User: The target is a DUF4177 domain-containing protein, possibly a single domain of it: MPQYKVVELREGLVGGKMSGDKLEKVLNEHGSKGWRLKAITSVEVKGRVGPGGVEGLLVTFERD

The starting nanobody, numbered sequentially along its chain, is: QVQLVESGGGLVQAGGSLRLSCAASGRTSSDYTIGWFRQAPGKEREIVGAILPRVDFTYYADSVRGRVTISRDYAQNTVYLQMNSLKPEDTAVYYCAAESSKTFEPDNLEKLADYWGQGTQVTVSS

Predicted complex (target, then binder):
Amino acid sequence: MPQYKVVELREGLVGGKMSGDKLEKVLNEHGSKGWRLKAITSVEVKGRVGPGGVEGLLVTFERD
Amino acid sequence: QVQLVESGGGLVQAGGSLRLSCAASGRTSSDYTIGWFRQAPGKEREIVGAILPRVDFTYYADSVRGRVTISRDYAQNTVYLQMNSLKPEDTAVYYCAAESSKTFEPDNLEKLADYWGQGTQVTVSS
Repeated sequence: MPQYKVVELREGLVGGKMSGDKLEKVLNEHGSKGWRLKAITSVEVKGRVGPGGVEGLLVTFERD
Repeated sequence: QVQLVESGGGLVQAGGSLRLSCAASGRTSSDYTIGWFRQAPGKEREIVGAILPRVDFTYYADSVRGRVTISRDYAQNTVYLQMNSLKPEDTAVYYCAAESSKTFEPDNLEKLADYWGQGTQVTVSS
């Protein structure tokens, strides 16, 4: 029976773009504990993000 | 609303390198997750990797991790797949695909992709 874990990553205020380094660190930390990446969902907070930017990510992990 | 054309395939010797291109025509490919897939004869099509929109992140399948790099050229509206240390088992038709969803799911990208290229053949000789 699979287990799920969701991690929220919020970007910094400058540029509206999420750093890949933070995402990669979270992925590797969870991978070392047996979690597999299930989904990455981009989320936007109303009002402040310019064209092409994201405010944060929801990262969903799955483990057997 | 976007057309994808792969190029750069060909015959290469084992241990060699090849760069594939996925040229997009349309207003912007940067709003899409661009995935690379491959299908060897008699096998199911499988993900090679993907580059996410608006995030500095690239996903790679375990079978190619460390040997491939995906990059995006925004000015040319093109995504590249650089393949190094090629093996005969890398022989396949390579496809690029685009998905507009805000959610990236590596296990489902193939089924969810909105647009597909026609493919480019890569043949790795032993």

Expert: All structures and outcomes here are computed from models of the binding interface, not measured.

User: What do the binder substitutions V55Y and E105P do in the first trial?

Expert: Val55 in the binder's CDR2 loop rests against target Met18, and Glu105 in CDR3 against target Ala39. The pair is predicted to be very damaging, and the variant has no reliable placement on the target. Tyrosine may be too bulky, or proline may distort CDR3. The starting design remains the parent, on which the next trial builds.

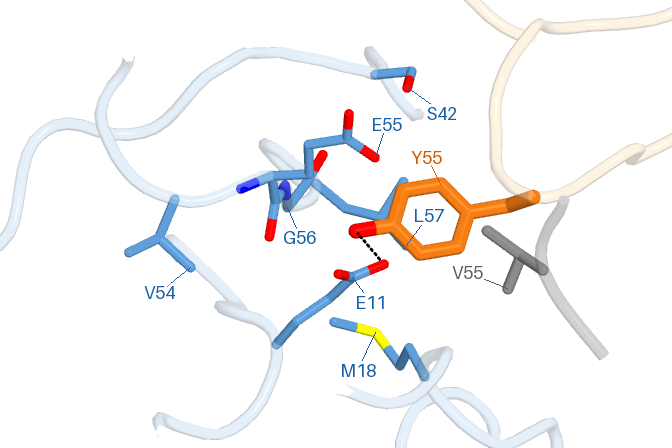
V55Y near target Met18, Ser42 and Leu57, with the old side chain gray, the new one orange and target residues blue. Dashes in these pictures mark polar contacts in a single prediction; only those that persist from model to model count as bonds in the text.

User: What about F104I with P106W?

Expert: In CDR3, Phe104 lies against target Ile40 and shares a backbone hydrogen bond with it, while Pro106 meets target Leu37. Predicted affinity is much lower, with no dependable bound structure. Exchanging a small, rigid proline for tryptophan could reshape the loop, though either substitution may be responsible.

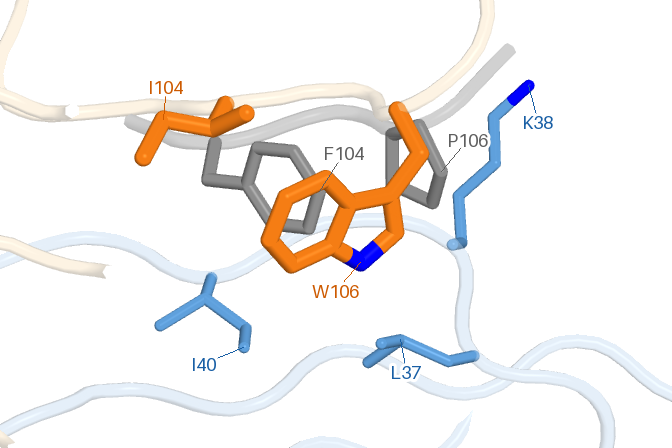
F104I and P106W beside target Leu37, Lys38 and Ile40.

User: And T103S with E105D?

Expert: Binder Thr103 touches and hydrogen-bonds to target Thr41, and binder Glu105 contacts target Ala39. The modelled interface deteriorates sharply, leaving the new contacts uncertain. Serine keeps the hydroxyl but lacks threonine's methyl group, which may matter for packing; its effect cannot be separated from the aspartate's.

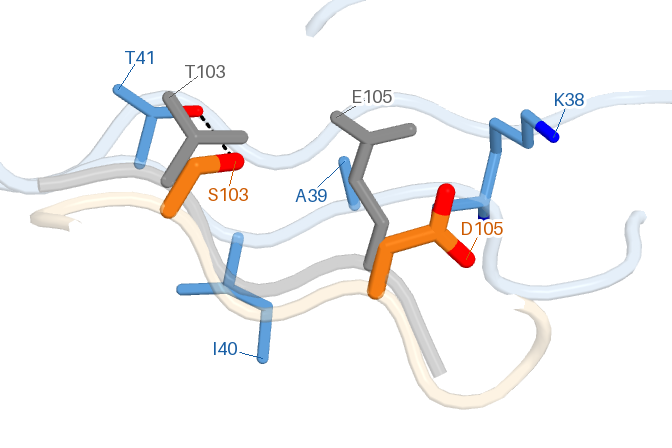
T103S and E105D with target Lys38 through Thr41.

User: How do F57M and T103L fare?

Expert: Phe57 in CDR2 sits on a hydrophobic patch of target Leu23, Leu27 and Ile40, and Thr103 bonds to target Thr41. These substitutions are predicted to diminish binding greatly. No clear bound arrangement emerges, but flexible methionine may cover the patch less well than a ring, and leucine has no hydroxyl to offer.

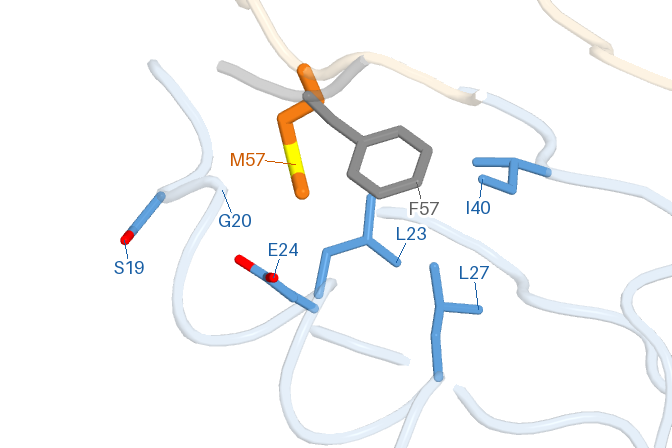
F57M, overlaid on the parent's pose, near target Leu23, Leu27 and Ile40.

User: Suppose V55I, T103V and F104M come together.

Expert: The original binder residues contact target Met18, Thr41 and Ile40, respectively. Predicted affinity is far lower, and the binder's position is unresolved. Valine mimics threonine's shape without its side-chain hydrogen bond, one possible cost among the three changes.

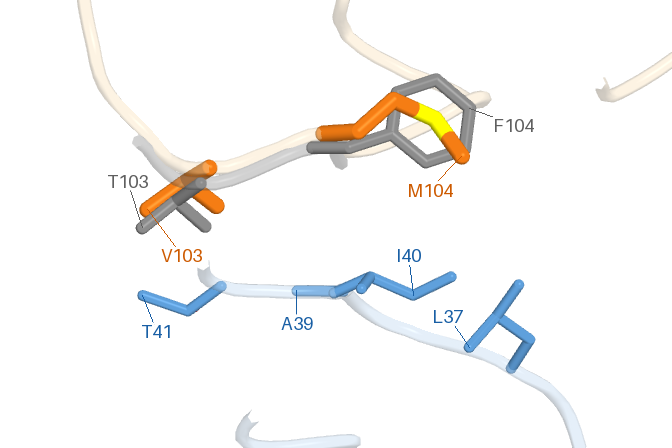
F104M and T103V near target Leu37, Ala39, Ile40 and Thr41.

User: What happens with R54K, F57L and T103V?

Expert: Binder Arg54 only grazes target Lys17, Met18 and Val54, while Phe57 covers the hydrophobic patch and Thr103 bonds to target Thr41. The combination is predicted to be highly damaging, with no trustworthy contacts to inspect. Lysine preserves the charge, so the missing ring and hydroxyl seem likelier causes.

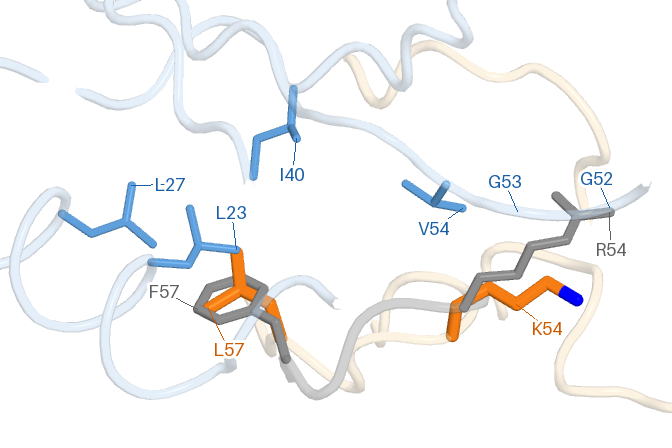
F57L and R54K with target Leu23, Leu27, Ile40 and Val54.

User: What of T103E plus L112A?

Expert: Both lie in CDR3, where Thr103 engages target Thr41 and Leu112 has no consistent target partner. The modelled interface deteriorates severely, and no placement is convincing. Glutamate may be too long for threonine's spot, and alanine could remove internal support for the loop.

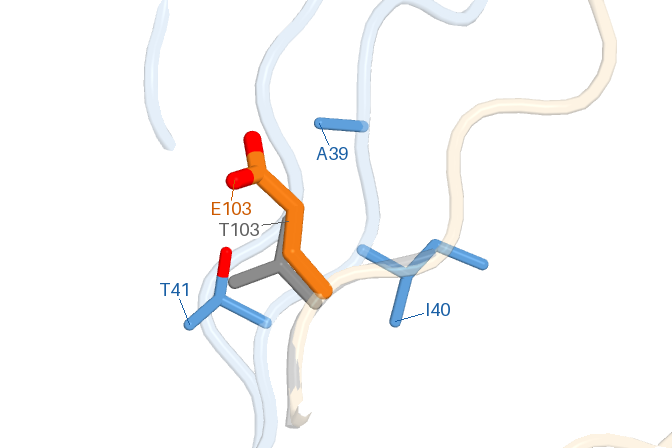
T103E beside target Ala39, Ile40 and Thr41.

User: How does the trial of R54Q, F57I and K102Y go?

Expert: Lys102 in CDR3 pairs its backbone with that of target Ser42; binder Arg54 makes only glancing contact, and Phe57 occupies the hydrophobic patch. Predicted affinity is much lower. The complex is too uncertain to show why, although branched isoleucine may fit poorly where a flat ring lies.

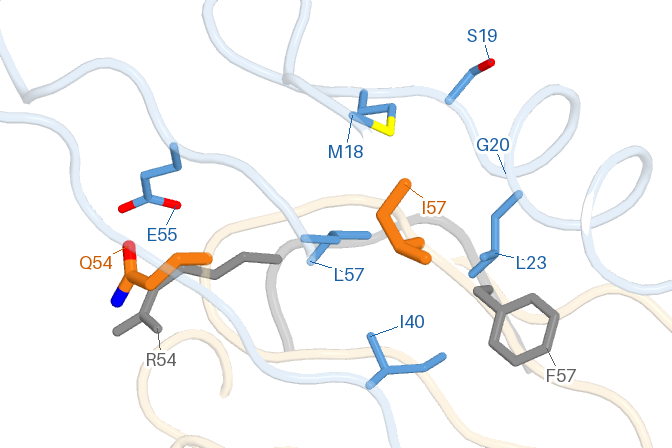
F57I and R54Q near target Met18, Leu23, Ile40 and Leu57.

User: And L52P, R54K and F57I?

Expert: All are in CDR2. Leu52 and Phe57 both lean on target Ile40, while Arg54 skims target Lys17 and Met18. This set is predicted to diminish binding severely and yields no reliable complex. Proline might bend the start of the loop, compounding the loss of the aromatic ring.

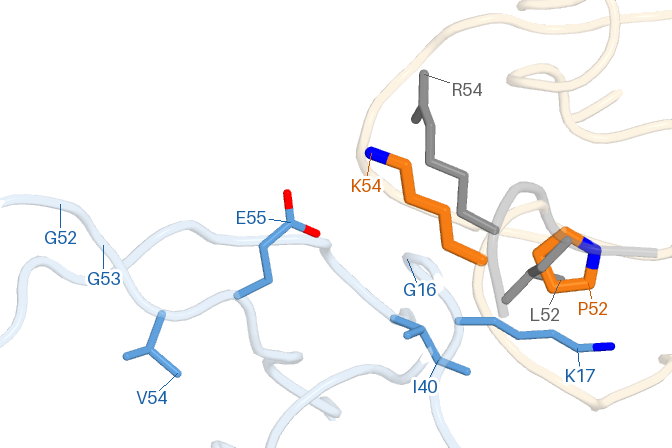
R54K and L52P with target Lys17, Ile40 and Val54.

User: What comes of R54Q, D56Y and F104Q?

Expert: Binder Arg54 and Asp56 both brush the target loop at Lys17 and Met18, and Phe104 lies along target Ile40. The trio is predicted to be very damaging. New contacts cannot be assigned, but polar glutamine may forfeit hydrophobic packing that steadies CDR3.

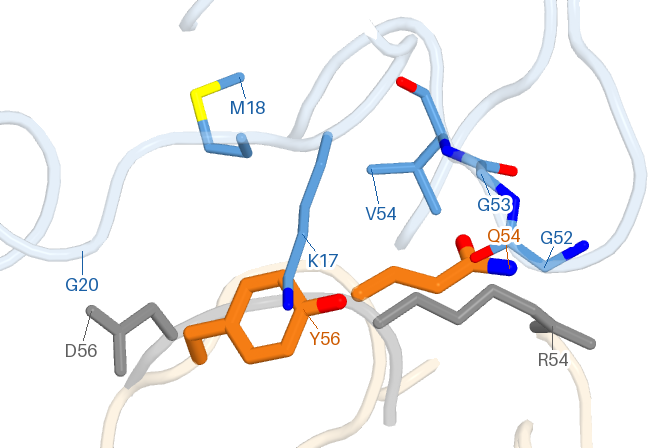
D56Y and R54Q, overlaid on the parent's pose, near target Lys17, Met18 and Gly20.

User: What about K102L with E105D?

Expert: Binder Lys102 bonds through its backbone to target Ser42, and Glu105 rests on target Ala39. Predicted affinity is lower, though the drop is smaller than in the earlier trials. Leucine could in principle keep a backbone bond, and with the binding geometry uncertain, contacts do not explain the result.

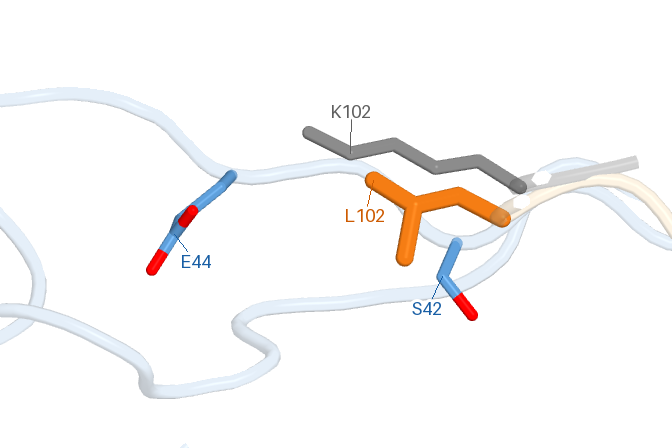
K102L beside target Ser42 and Glu44.

User: How about R54S, F57Y and T103L?

Expert: Binder Arg54 touches the target lightly, Phe57 meets target Leu23, Leu27 and Ile40, and Thr103 bonds to target Thr41. The modelled interface deteriorates greatly, without a dependable placement. Adding a hydroxyl at the oily patch while removing one from a polar contact could be costly on both sides. The parent is still the starting design.

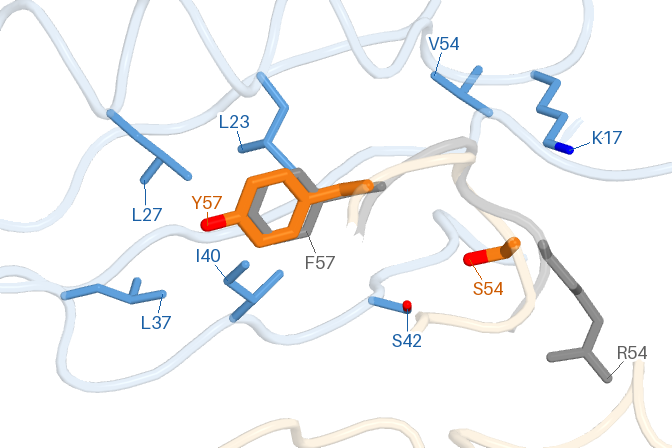
F57Y and R54S with target Lys17, Leu23, Leu27 and Ile40.

User: What do P53R, R54F and E105D do?

Expert: Binder Pro53 has no consistent target contact, Arg54 grazes target Lys17, Met18 and Val54, and Glu105 sits against target Ala39. The combination is predicted to be advantageous and becomes the parent.

Phe54 now nestles against target Ile40, Ser42 and Leu57, Asp105 forms a salt bridge with target Lys38, and Arg53 just reaches target Lys17. Binder Val55 gains contact with target Leu23, and Tyr74 hydrogen-bonds to target Lys17, while binder Leu52, Thr103 and Phe104 lose some packing. A ring on a largely hydrophobic surface and a new charge pair plausibly outweigh those losses. No single substitution can take the credit, and E105D also appears in two unfavorable trials.

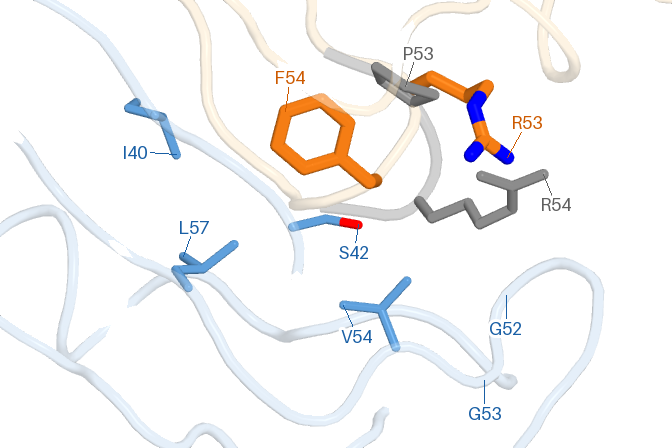
R54F and P53R near target Ile40, Ser42 and Leu57.

User: On that parent, what do Y59Q and D105K do?

Expert: Tyr59 in CDR2 leans on target Leu37, and Asp105 pairs with target Lys38. Predicted affinity is far lower, so neither is kept. Gln59 scarcely reaches target Leu37, and Lys105 only skirts target Lys38 and Ala39. Binder Phe54 and Phe57 also lose their packing against target Ile40, despite some gains elsewhere. Replacing a salt bridge with like charges probably hurts, as may removing the tyrosine ring.

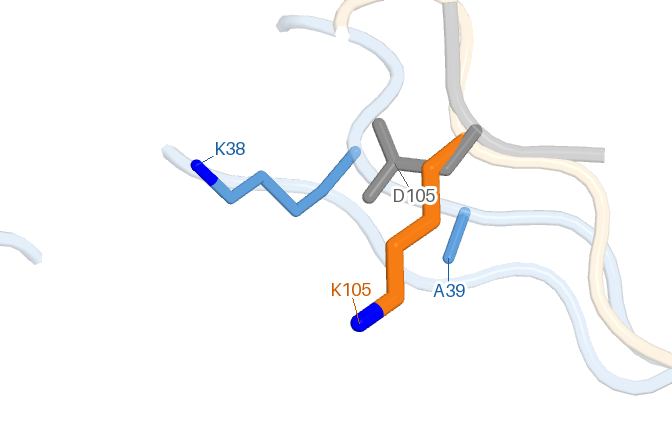
D105K beside target Lys38 and Ala39.

User: And D56R with D107Q?

Expert: Binder Asp56 touches target Ser19 and shares a backbone hydrogen bond with target Met18, while Asp107 in CDR3 has a salt bridge to target Lys38. The pair is predicted to boost binding, and both substitutions are carried forward.

Arg56 keeps the old contacts, extends along target Val14 and Lys17, and hydrogen-bonds to the backbone of that valine. Binder Arg53 adds a backbone hydrogen bond with target Lys17. Gln107 gives up the salt bridge and merely brushes target Leu37 and Lys38. Arginine's longer reach along the target loop seems the likelier benefit, though it is not tested alone.

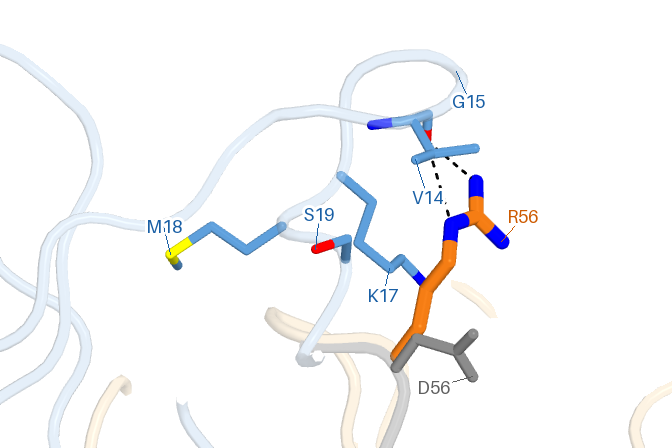
D56R with target Val14, Lys17, Met18 and Ser19.

User: What is the effect of S101I and Q107A?

Expert: In CDR3, Ser101 has no regular target partner, and Gln107 lightly touches target Leu37 and Lys38. The pair is predicted to be tolerated, with essentially no change, so the parent stays. Neither new residue makes lasting contact, suggesting that these side chains contribute little here.

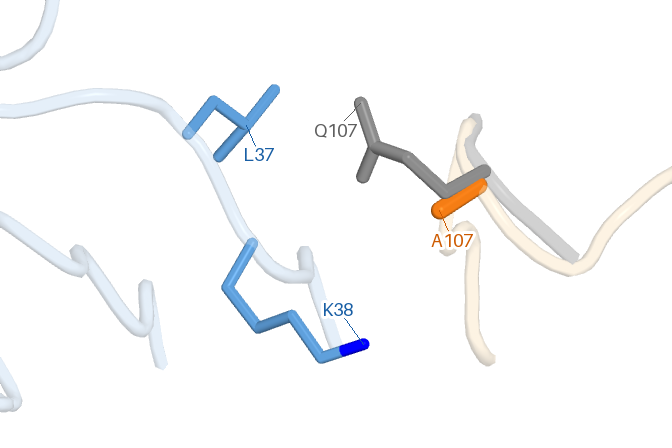
Q107A near target Leu37 and Lys38.

User: How do L52F, F54L and K102R compare with the parent?

Expert: Binder Leu52 grazes target Lys17 and Ile40; Phe54 fits against target Met18, Ile40, Ser42 and Leu57; and Lys102 pairs with the backbone of target Ser42. Predicted affinity is much lower, and the set is dropped.

Phe52 meets target Ile40, and Arg102 adds hydrogen bonding to target Ser42 and a salt bridge to target Glu55. Leu54 has a backbone bond to target Met18, but of the ring's packing partners retains only Ser42. The lost hydrophobic contact may outweigh all these additions.

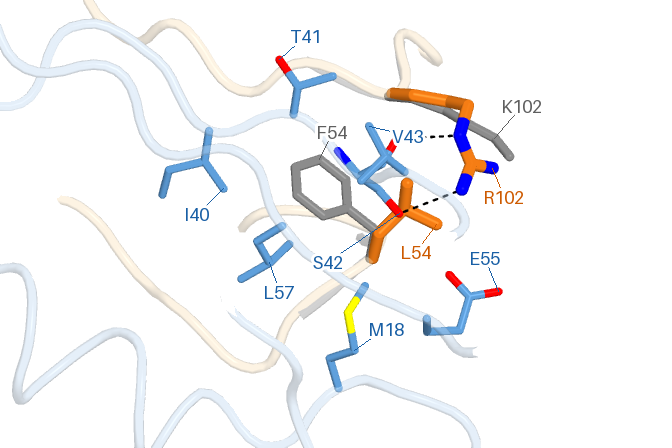
K102R and F54L with target Met18, Ile40, Ser42, Glu55 and Leu57.

User: What about R56M, T103V and F104Q?

Expert: Binder Arg56 runs along the target loop from Val14 to Ser19, Thr103 bonds to target Thr41, and Phe104 pairs with the backbone of target Ile40. The modelled interface deteriorates sharply, so the parent is retained. The variant cannot be placed reliably, but methionine and valine both lack the hydrogen-bonding groups of the side chains they replace, a plausible cost.

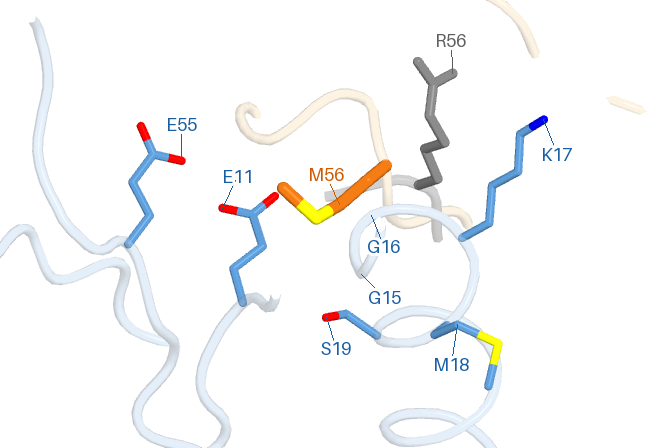
R56M near target Gly15 through Ser19.

User: And F54S with T103K?

Expert: Binder Phe54 contacts target Met18, Ile40, Ser42 and Leu57, and Thr103 hydrogen-bonds to target Thr41. The pair is predicted to be highly damaging and is not kept. Ser54 bonds to target Ser42 and, through its backbone, to target Met18, but the ring's packing is gone. Lys103 rests on target Ala39 without threonine's bond, and binder Phe57 loses its hold on target Ile40. The new polar contacts apparently cannot make up the difference.

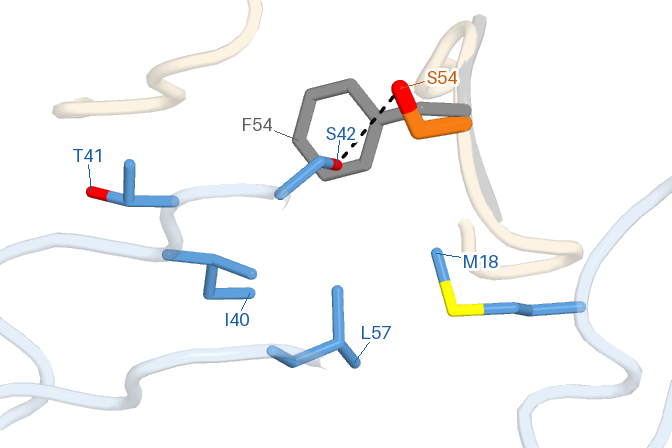
F54S beside target Met18, Ile40, Ser42 and Leu57.

User: Which design is best overall?

Expert: The one carrying P53R, R54F, D56R, E105D and D107Q. Its predicted affinity is much higher than the starting design's, with moderate confidence in the modelled interface.

Its sequence is: QVQLVESGGGLVQAGGSLRLSCAASGRTSSDYTIGWFRQAPGKEREIVGAILRFVRFTYYADSVRGRVTISRDYAQNTVYLQMNSLKPEDTAVYYCAAESSKTFDPQNLEKLADYWGQGTQVTVSS

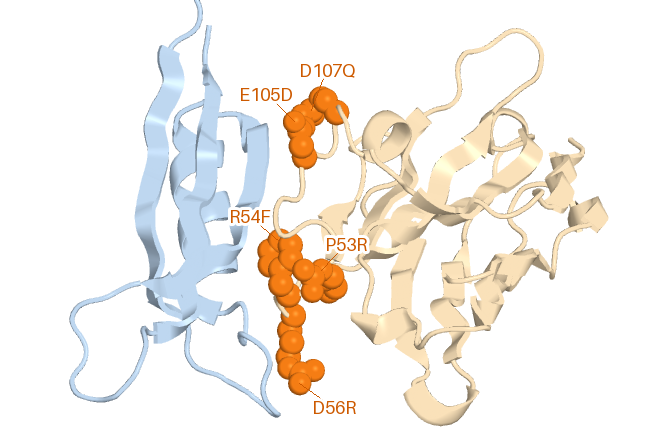
The whole final complex, with the target pale blue, the binder pale orange and side chains that differ from the start as orange spheres.

User: What does this target want from a binder?

Expert: The predictions favor a hydrophobic CDR2 face: phenylalanine at 54 against target Met18, Ile40 and Leu57, a compact valine at 55, phenylalanine at 57 over target Leu23, Leu27 and Ile40, and tyrosine at 59 on target Leu37. At binder position 56, they favor arginine, a long hydrogen-bond donor that reaches the backbone of target Val14.

In CDR3, they favor backbone pairing from positions 102 and 104 to the target strand at Ser42 and Ile40, threonine at 103 for target Thr41 and, alongside the CDR2 changes, aspartate at 105 for target Lys38. Binder positions 101 and 107 appear more permissive.

They argue against removing the binder's rings at 54, 57, 59 or 104, replacing Thr103, or facing target Lys38 with a positive charge. Extra polar contacts do not appear to compensate for lost aromatic packing. Because every trial combines substitutions, each of these single-position preferences remains an inference.